A leucine on a strand of the target sits amid the binding site, with charged residues, loops and a helix nearby. The target is PulF, a type II secretory pathway component (possibly just one domain), and the binder is an antibody Fv.

Target sequence: MTMDAQADSKAAQPKEPEMSEERPEKTKRPQQVYTLVVEVGRHDGDGLPDNATGAALLCYASGVDEAEAVRETVAILKQADMAPLDVTGYGTLEDRLRDGPEVSDEEHELMERALAENSVVVAQVTPFTGDNA

Starting design: VH: DVQLQESGPSLVKPSQTLSLTCSVTGDSITRKAWSWIRKFPGNRLEYMGYVYPDGDAYYNPSLKSRISITRDTSKNQYYLDLNSVTTEDTATYYCANRRLDYWGQGTLVTVSA VL: DIVLTQSPATLSVTPGNSVSLSCRASQSVRSHLHWYQQKSHESPRLLIKFASTRESGIPSRFSGSGSGTDFTLSINSVETEDFGMYFCQQDYTNYLTFGGGTKLEIK

Predicted starting complex, target first:
Amino acid sequence: MTMDAQADSKAAQPKEPEMSEERPEKTKRPQQVYTLVVEVGRHDGDGLPDNATGAALLCYASGVDEAEAVRETVAILKQADMAPLDVTGYGTLEDRLRDGPEVSDEEHELMERALAENSVVVAQVTPFTGDNA
Amino acid sequence: DVQLQESGPSLVKPSQTLSLTCSVTGDSITRKAWSWIRKFPGNRLEYMGYVYPDGDAYYNPSLKSRISITRDTSKNQYYLDLNSVTTEDTATYYCANRRLDYWGQGTLVTVSA
Amino acid sequence: DIVLTQSPATLSVTPGNSVSLSCRASQSVRSHLHWYQQKSHESPRLLIKFASTRESGIPSRFSGSGSGTDFTLSINSVETEDFGMYFCQQDYTNYLTFGGGTKLEIK
Repeated sequence: MTMDAQADSKAAQPKEPEMSEERPEKTKRPQQVYTLVVEVGRHDGDGLPDNATGAALLCYASGVDEAEAVRETVAILKQADMAPLDVTGYGTLEDRLRDGPEVSDEEHELMERALAENSVVVAQVTPFTGDNA
Repeated sequence: DVQLQESGPSLVKPSQTLSLTCSVTGDSITRKAWSWIRKFPGNRLEYMGYVYPDGDAYYNPSLKSRISITRDTSKNQYYLDLNSVTTEDTATYYCANRRLDYWGQGTLVTVSA
Repeated sequence: DIVLTQSPATLSVTPGNSVSLSCRASQSVRSHLHWYQQKSHESPRLLIKFASTRESGIPSRFSGSGSGTDFTLSINSVETEDFGMYFCQQDYTNYLTFGGGTKLEIK
């Protein structure tokens, strides 16, 4: 099931208010790469095992701020027929290098790829089954 | 932790637009999917629609031409607009997250001439 | 649309007795069926998620069973605080639906 097939009820949406205007400033903020964990529910065609109640997806997402990174990640997951219900942020690559959990060489490479391509990388899908619900 | 509170008018005239606000505390509305549900006299529940963390909204097909769910991320609020109401829209309206494990207290809206 | 049919519509019971509430889906929802309690003047409260998993803080006298199309909520030794409405709800599809409810009332 795709969002479009189920979304006869999807209406043209008014634009949401933004905290800041999208007018360019003389100095633009650089893109950064964010570590996000997205909890998805179940949705027809999501590709998750039949016995799963949902999944946790580890994502690396480029954005000028976390809100943009979240919006882009959610949009990509919806295109993959998933139901992104909840997002937890773990900061930028800089935040993790300064304060946080170690970043492996493999993880660092994926984060750099997301940043360079201005994209979203889904690094891991962990289905919730009866053992780890 | 996460708390939701509905607000808006308790009385709306037929053919007008019902507009409700859900104020969310304890989390950013940009991180979760959020819902509107209503309970009719006679205790029937109807799921009305939801908005994803990216701001896209999805609606119950029975309401699709009349309903709009939007957000104001700067106020941490999301909204229900239901157009062209009739007395059949009299109900208690609830906001909740998409998983339906956090609910507001509900607000009764009566549609009456 | 997946229609959820709850029965009975009303169930009168003396506290201390056990009851079972039925929810039947018009097509399979696998295990994506959840149970809610709503007491007078309160918001719905999640009792059982995914057919059989009790939500944190819910008394052990509540249990759920079933899969596919036929589901049961059981209340062992009903207490006076249990009276109210009970709803099943499915989220197998993005068109979430509720059952019509069962009113549990004192006999």

Structures and outcomes here all come from computer prediction, not from an assay. Numbering is sequential along each chain, following no antibody scheme. Residues marked heavy or light are the binder's. Each round modifies the reference, the best design so far.

## Round 1: heavy R31L and light H32N

Heavy R31, in CDR-H1, forms a salt bridge with target E66 and a backbone hydrogen bond with target V87. Light H32, in CDR-L1, rests against target R42 and T53. Is this variant a stronger binder?

Prediction: Yes, stronger, and it becomes the reference. The pose shifts. Heavy L31 keeps the backbone bond and trades the salt bridge for packing on target V87, while light N32 retains target R42. The nonpolar contact may help, but the substitutions share the credit.

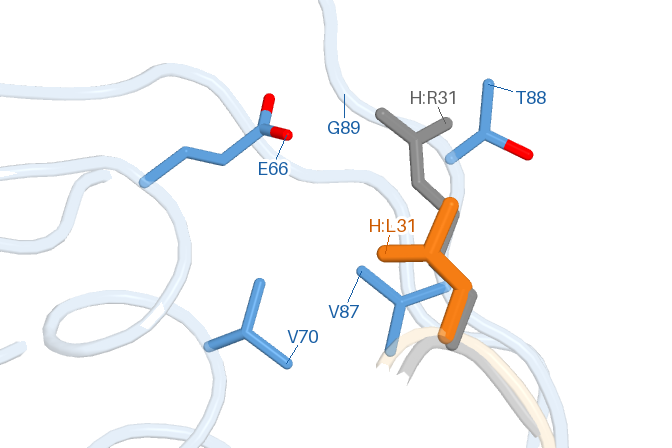
Heavy R31L near target E66 and V87, with the old side chain gray, the new one orange and target residues blue. Only one of the repeated predictions is pictured each time, with dashes for its possible hydrogen bonds; some don't hold up in repeat predictions, and the text doesn't count them.

## Round 2: heavy L31S

Heavy L31 lies against target V87 and bonds to its backbone. We need a binder at least as good as the reference. Does this one clear that bar?

Prediction: No, it falls short. Serine preserves the backbone bond but not the packing, although heavy P53 now reaches target V87. Leucine's larger, nonpolar side chain probably covers the valine better.

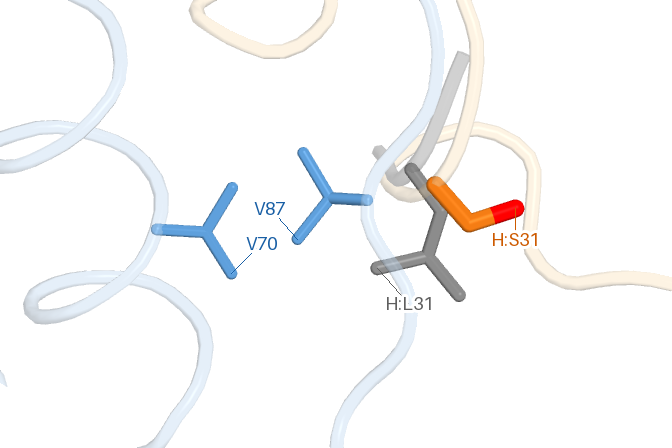
Heavy L31S beside target V70 and V87.

## Round 3: heavy R99Y

Heavy R99, in CDR-H3, pairs its charge with target E39 and touches target L85. Should this substitution be avoided?

Prediction: No, it boosts binding and is carried forward. Tyrosine hydrogen-bonds to target E39 and packs on target L85, plausibly suiting both neighbors with its hydroxyl and ring. Nearby contacts rearrange, with heavy L31 gaining target V70.

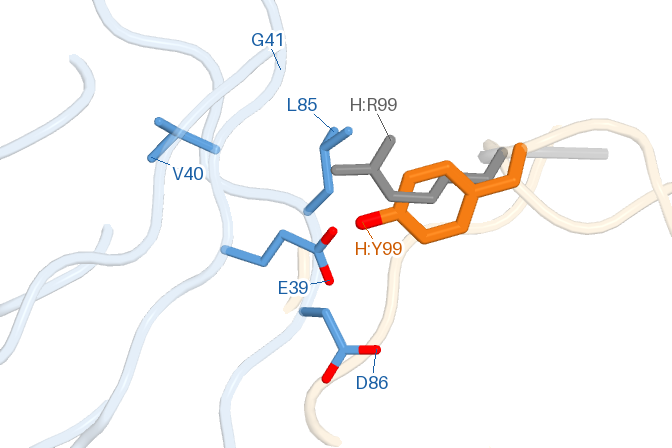
Heavy R99Y near target E39 and L85.

## Round 4: heavy L31V and P53L

Heavy L31 touches target V70 and V87, while heavy P53, in CDR-H2, meets target P84, L85 and V87. What consequence does this pair have for binding?

Prediction: Binding becomes much weaker, and no reliable pose emerges. Valine may lack the reach, or leucine may crowd proline's place.

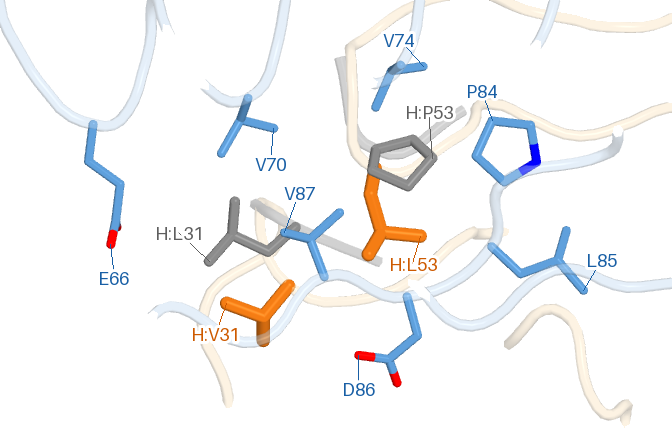
Heavy P53L and L31V overlaid on the earlier pose, near target V70, P84 and V87.

## Round 5: heavy Y99A

Heavy Y99 spans target E39 and L85. Does alanine cost us anything in binding?

Prediction: Yes, much binding is lost. Alanine makes no lasting contact. Both arginine and tyrosine reach these target residues, so length and a hydrogen-bond donor probably matter.

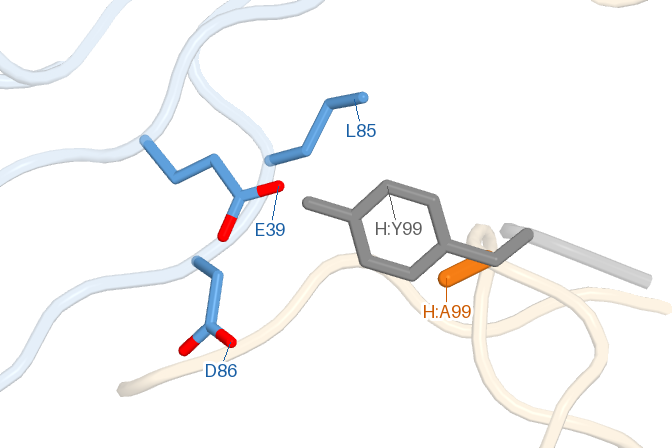
Heavy Y99A near target E39 and L85.

## Round 6: heavy Y52N and light R30H

Heavy Y52, in CDR-H2, lies against target K78 and P84. Light R30, in CDR-L1, touches target loop residues D50 and N51. Does the variant bind more strongly?

Prediction: No, far more weakly, with no dependable pose. Losing the tyrosine's broad ring is a plausible cause, though not isolated here.

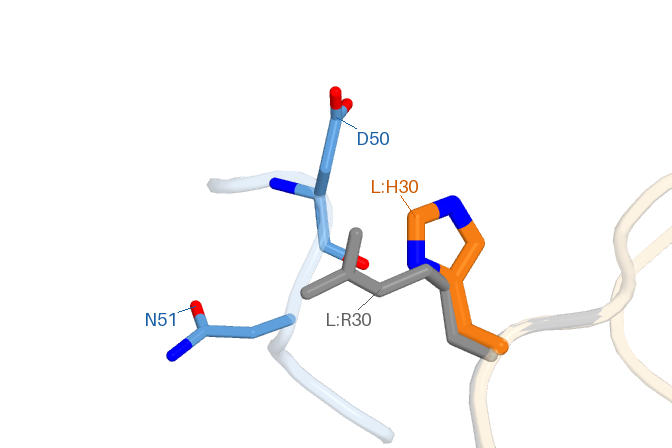
Light R30H overlaid on the earlier pose, beside target D50 and N51.

## Round 7: heavy Y52S and light N94R

Heavy Y52 contacts target K78 and P84, and light N94, in CDR-L3, touches target H43. Does the variant at least match the reference?

Prediction: No, it falls far short, and its placement is uncertain. Serine may leave a gap, or arginine may be unwelcome near target R42.

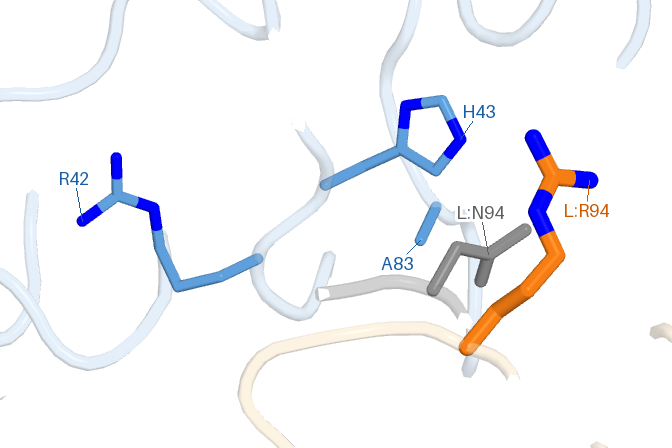
Light N94R near target R42 and H43.

## Round 8: heavy R98M and light T93D

Heavy R98, in CDR-H3, leans on target L85. Light T93, in CDR-L3, only grazes target R42 and D44. Should this pair be avoided?

Prediction: Yes, binding drops sharply, leaving no trustworthy pose. Methionine could disturb the packing on target L85, or aspartate could repel target D44.

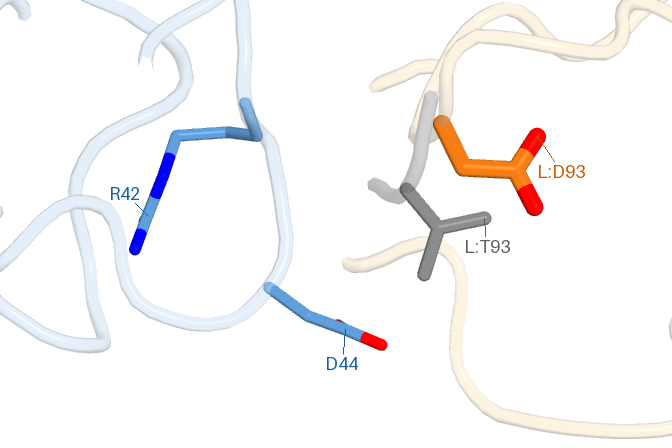
Light T93D near target R42 and D44.

## Round 9: heavy P53E

Heavy P53 nestles against target P84, L85 and V87. What does glutamate do to binding?

Prediction: Binding becomes much weaker, and the model finds no convincing pose. A charge probably suits this nonpolar patch poorly, and the loop may also need proline's rigidity.

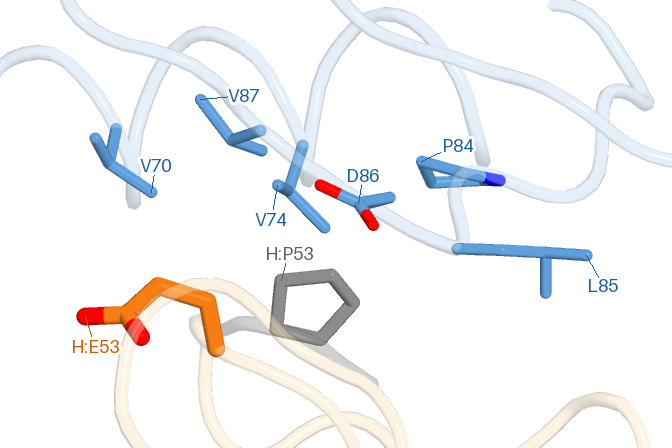
Heavy P53E overlaid on the earlier pose, near target P84, L85 and V87.

## Round 10: light F50N

Light F50, in CDR-L2, rests on target T53. Does this substitution cost any binding?

Prediction: No cost; binding roughly holds, and the reference stays. Asparagine touches the same threonine, suggesting that an aromatic ring is dispensable here.

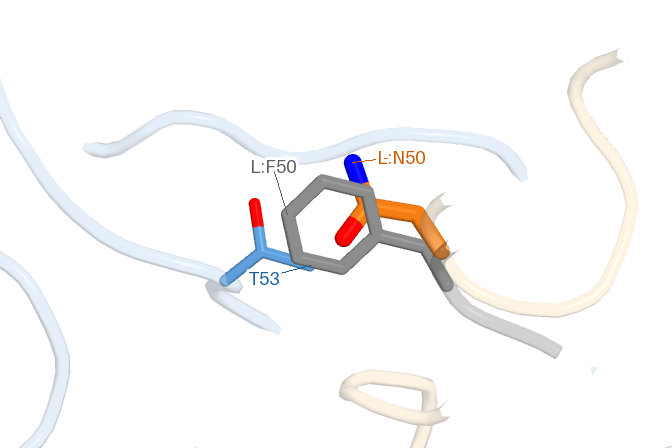
Light F50N beside target T53.

## Round 11: heavy Y52G

Heavy Y52 packs against target K78 and P84. Is the glycine variant a stronger binder?

Prediction: No, far weaker. Glycine has no steady contact, and although heavy Y58 gains a hydrogen bond to target K78, light N32 and Y92 lose contacts. This lone substitution suggests that the tyrosine helps seat the whole interface.

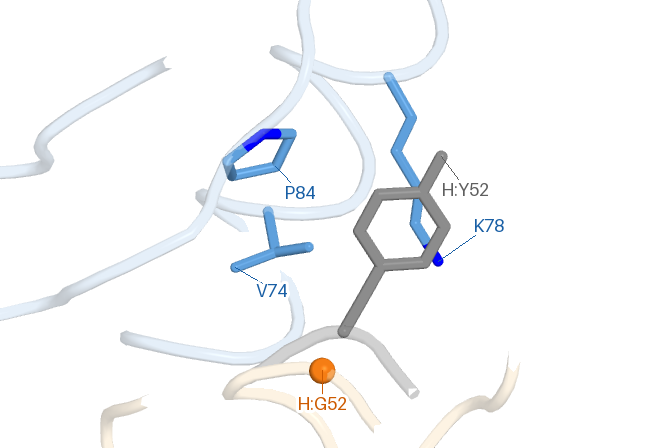
Heavy Y52G near target K78 and P84.

## Round 12: heavy Y52R and light N32L

Heavy Y52 meets target K78 and P84, while light N32 now touches target T53 and hydrogen-bonds to its backbone. Is the variant at least as good as the reference?

Prediction: No, it falls well short, without a credible pose. Arginine may repel target K78, and leucine's side chain cannot hydrogen-bond.

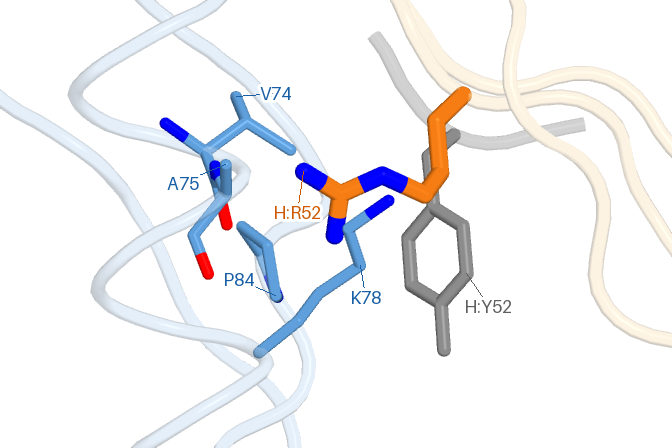
Heavy Y52R overlaid on the earlier pose, near target K78 and P84.

## Round 13: light R30W and Y92L

Light R30 touches target D50 and N51. Light Y92, in CDR-L3, packs on target R42 and hydrogen-bonds to the backbone of target D50. Should these substitutions be avoided?

Prediction: Yes, binding drops steeply, and the pose is unresolved. Tryptophan may crowd this polar loop, or tyrosine's hydrogen bond may be missed.

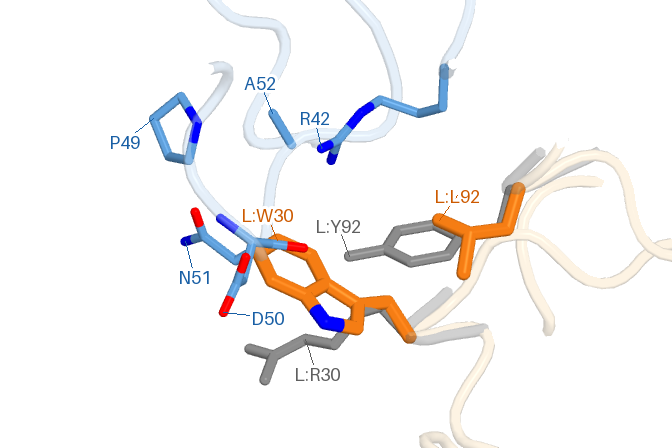
Light R30W and Y92L overlaid on the earlier pose, near target R42, D50 and N51.

## Round 14: heavy Y52K and Y99F

Heavy Y52 lies on target K78 and P84, and heavy Y99 links target E39 and L85. How does this pair affect binding?

Prediction: Binding becomes far weaker, with no reliable pose. Lysine brings like charge toward target K78, and phenylalanine lacks a hydroxyl for target E39. Either could be responsible.

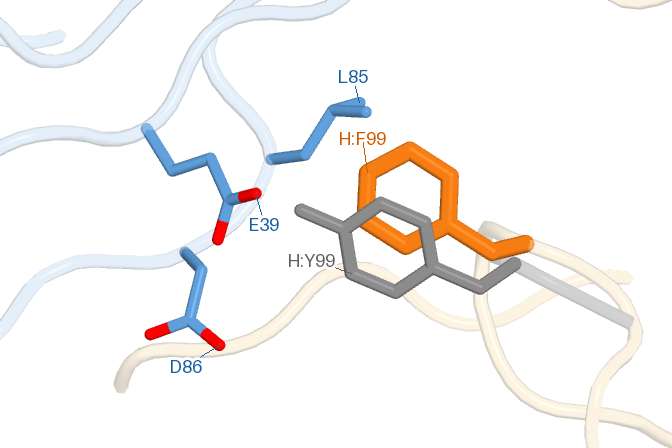
Heavy Y99F overlaid on the earlier pose, near target E39 and L85.

## Round 15: heavy A33G and Y52N

Heavy A33, in CDR-H1, packs on target L85 and bonds to it backbone to backbone. Heavy Y52 touches target K78 and P84. Is there a cost in binding?

Prediction: Yes, a large one, and placement is uncertain. Glycine may loosen the backbone pairing, but losing the tyrosine could suffice.

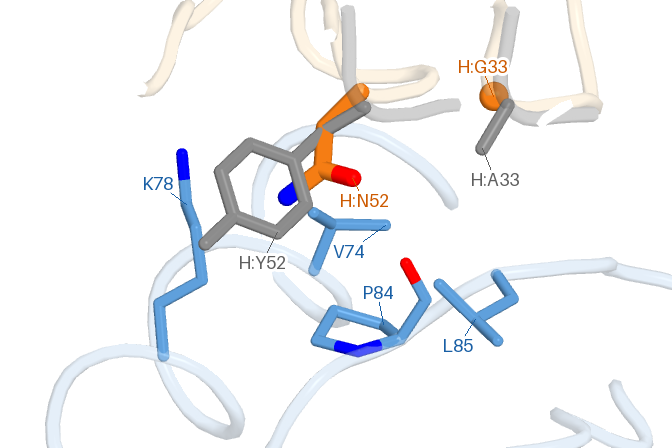
Heavy Y52N and A33G overlaid on the earlier pose, near target K78, P84 and L85.

## Round 16: heavy Y50H and light R30S

Heavy Y50, in CDR-H2, touches target L85, and light R30 lies against target D50 and N51. Is this variant a stronger binder?

Prediction: Yes, stronger, and it becomes the reference. Histidine makes no stable contact, and serine only brushes the loop. Heavy Y52 gains target A83, heavy K32 regains target D86, and heavy P53 exchanges target P84 and L85 for V74. Smaller side chains may let neighbors settle, but the contacts don't clearly explain the gain.

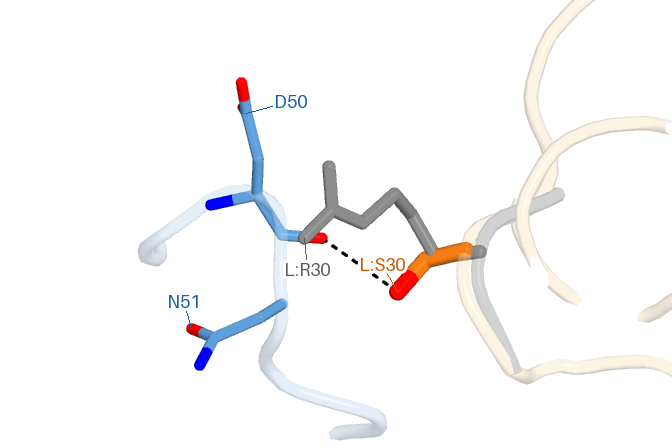
Light R30S beside target D50 and N51.

## Round 17: heavy L31N and Y52G

Heavy L31 covers target V70 and V87, with a backbone bond to the latter. Heavy Y52 contacts target K78, A83 and P84. Does the variant meet the reference's standard?

Prediction: No, it falls far short, with no dependable pose. Both substitutions probably sacrifice packing, in line with rounds 2 and 11.

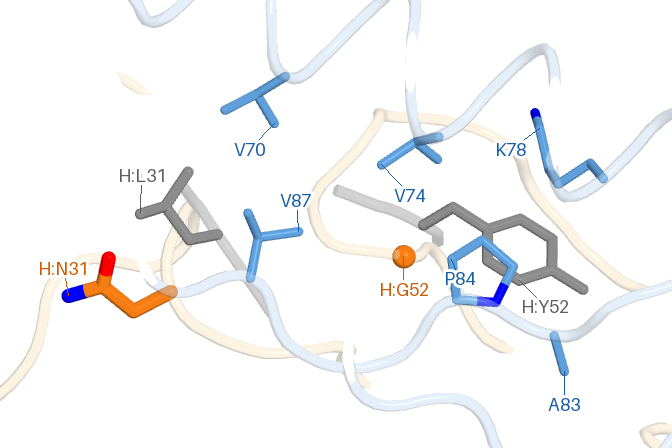
Heavy L31N and Y52G overlaid on the earlier pose, near target V70, K78, P84 and V87.

## The final design

The best design comes from round 16 and carries heavy R31L, Y50H and R99Y with light R30S and H32N. Its interface is confidently modelled, and it is predicted to bind far better than the start.

Final sequence: VH: DVQLQESGPSLVKPSQTLSLTCSVTGDSITLKAWSWIRKFPGNRLEYMGHVYPDGDAYYNPSLKSRISITRDTSKNQYYLDLNSVTTEDTATYYCANRYLDYWGQGTLVTVSA VL: DIVLTQSPATLSVTPGNSVSLSCRASQSVSSNLHWYQQKSHESPRLLIKFASTRESGIPSRFSGSGSGTDFTLSINSVETEDFGMYFCQQDYTNYLTFGGGTKLEIK

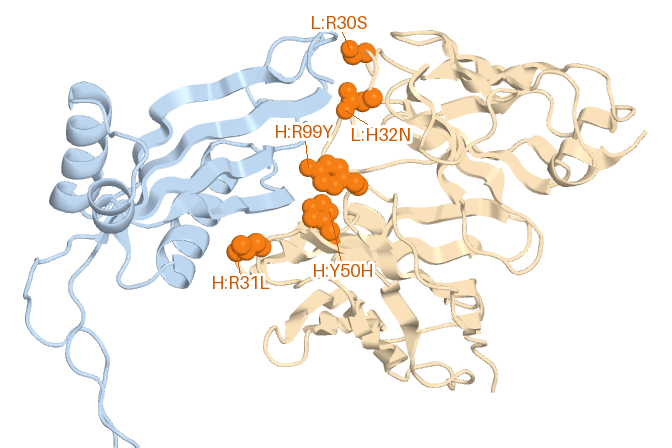
The final complex, with the target pale blue, the binder pale orange and side chains that differ from the start as orange spheres.

## What the target wants

The predictions favor backbone pairing with target L85 and V87 through heavy A33 and L31, surrounded by nonpolar packing. They favor leucine at heavy 31 against target V70 and V87, tyrosine at heavy 52 against target K78 and P84, proline at heavy 53, and tyrosine at heavy 99 to serve both target E39 and L85.

Heavy D54 and D56 form salt bridges with target K78 but go untested. Heavy R98 and the hydrogen-bonding light N32, Y92 and N94 are worth keeping provisionally, as their individual roles are never isolated. Light 50 tolerates asparagine, and neither heavy 50 nor light 30 appears to need its original large side chain.

The predictions argue against serine at heavy 31, glutamate at heavy 53, alanine at heavy 99, and replacing heavy Y52, whose every tested replacement, alone or paired, comes with a large computed loss.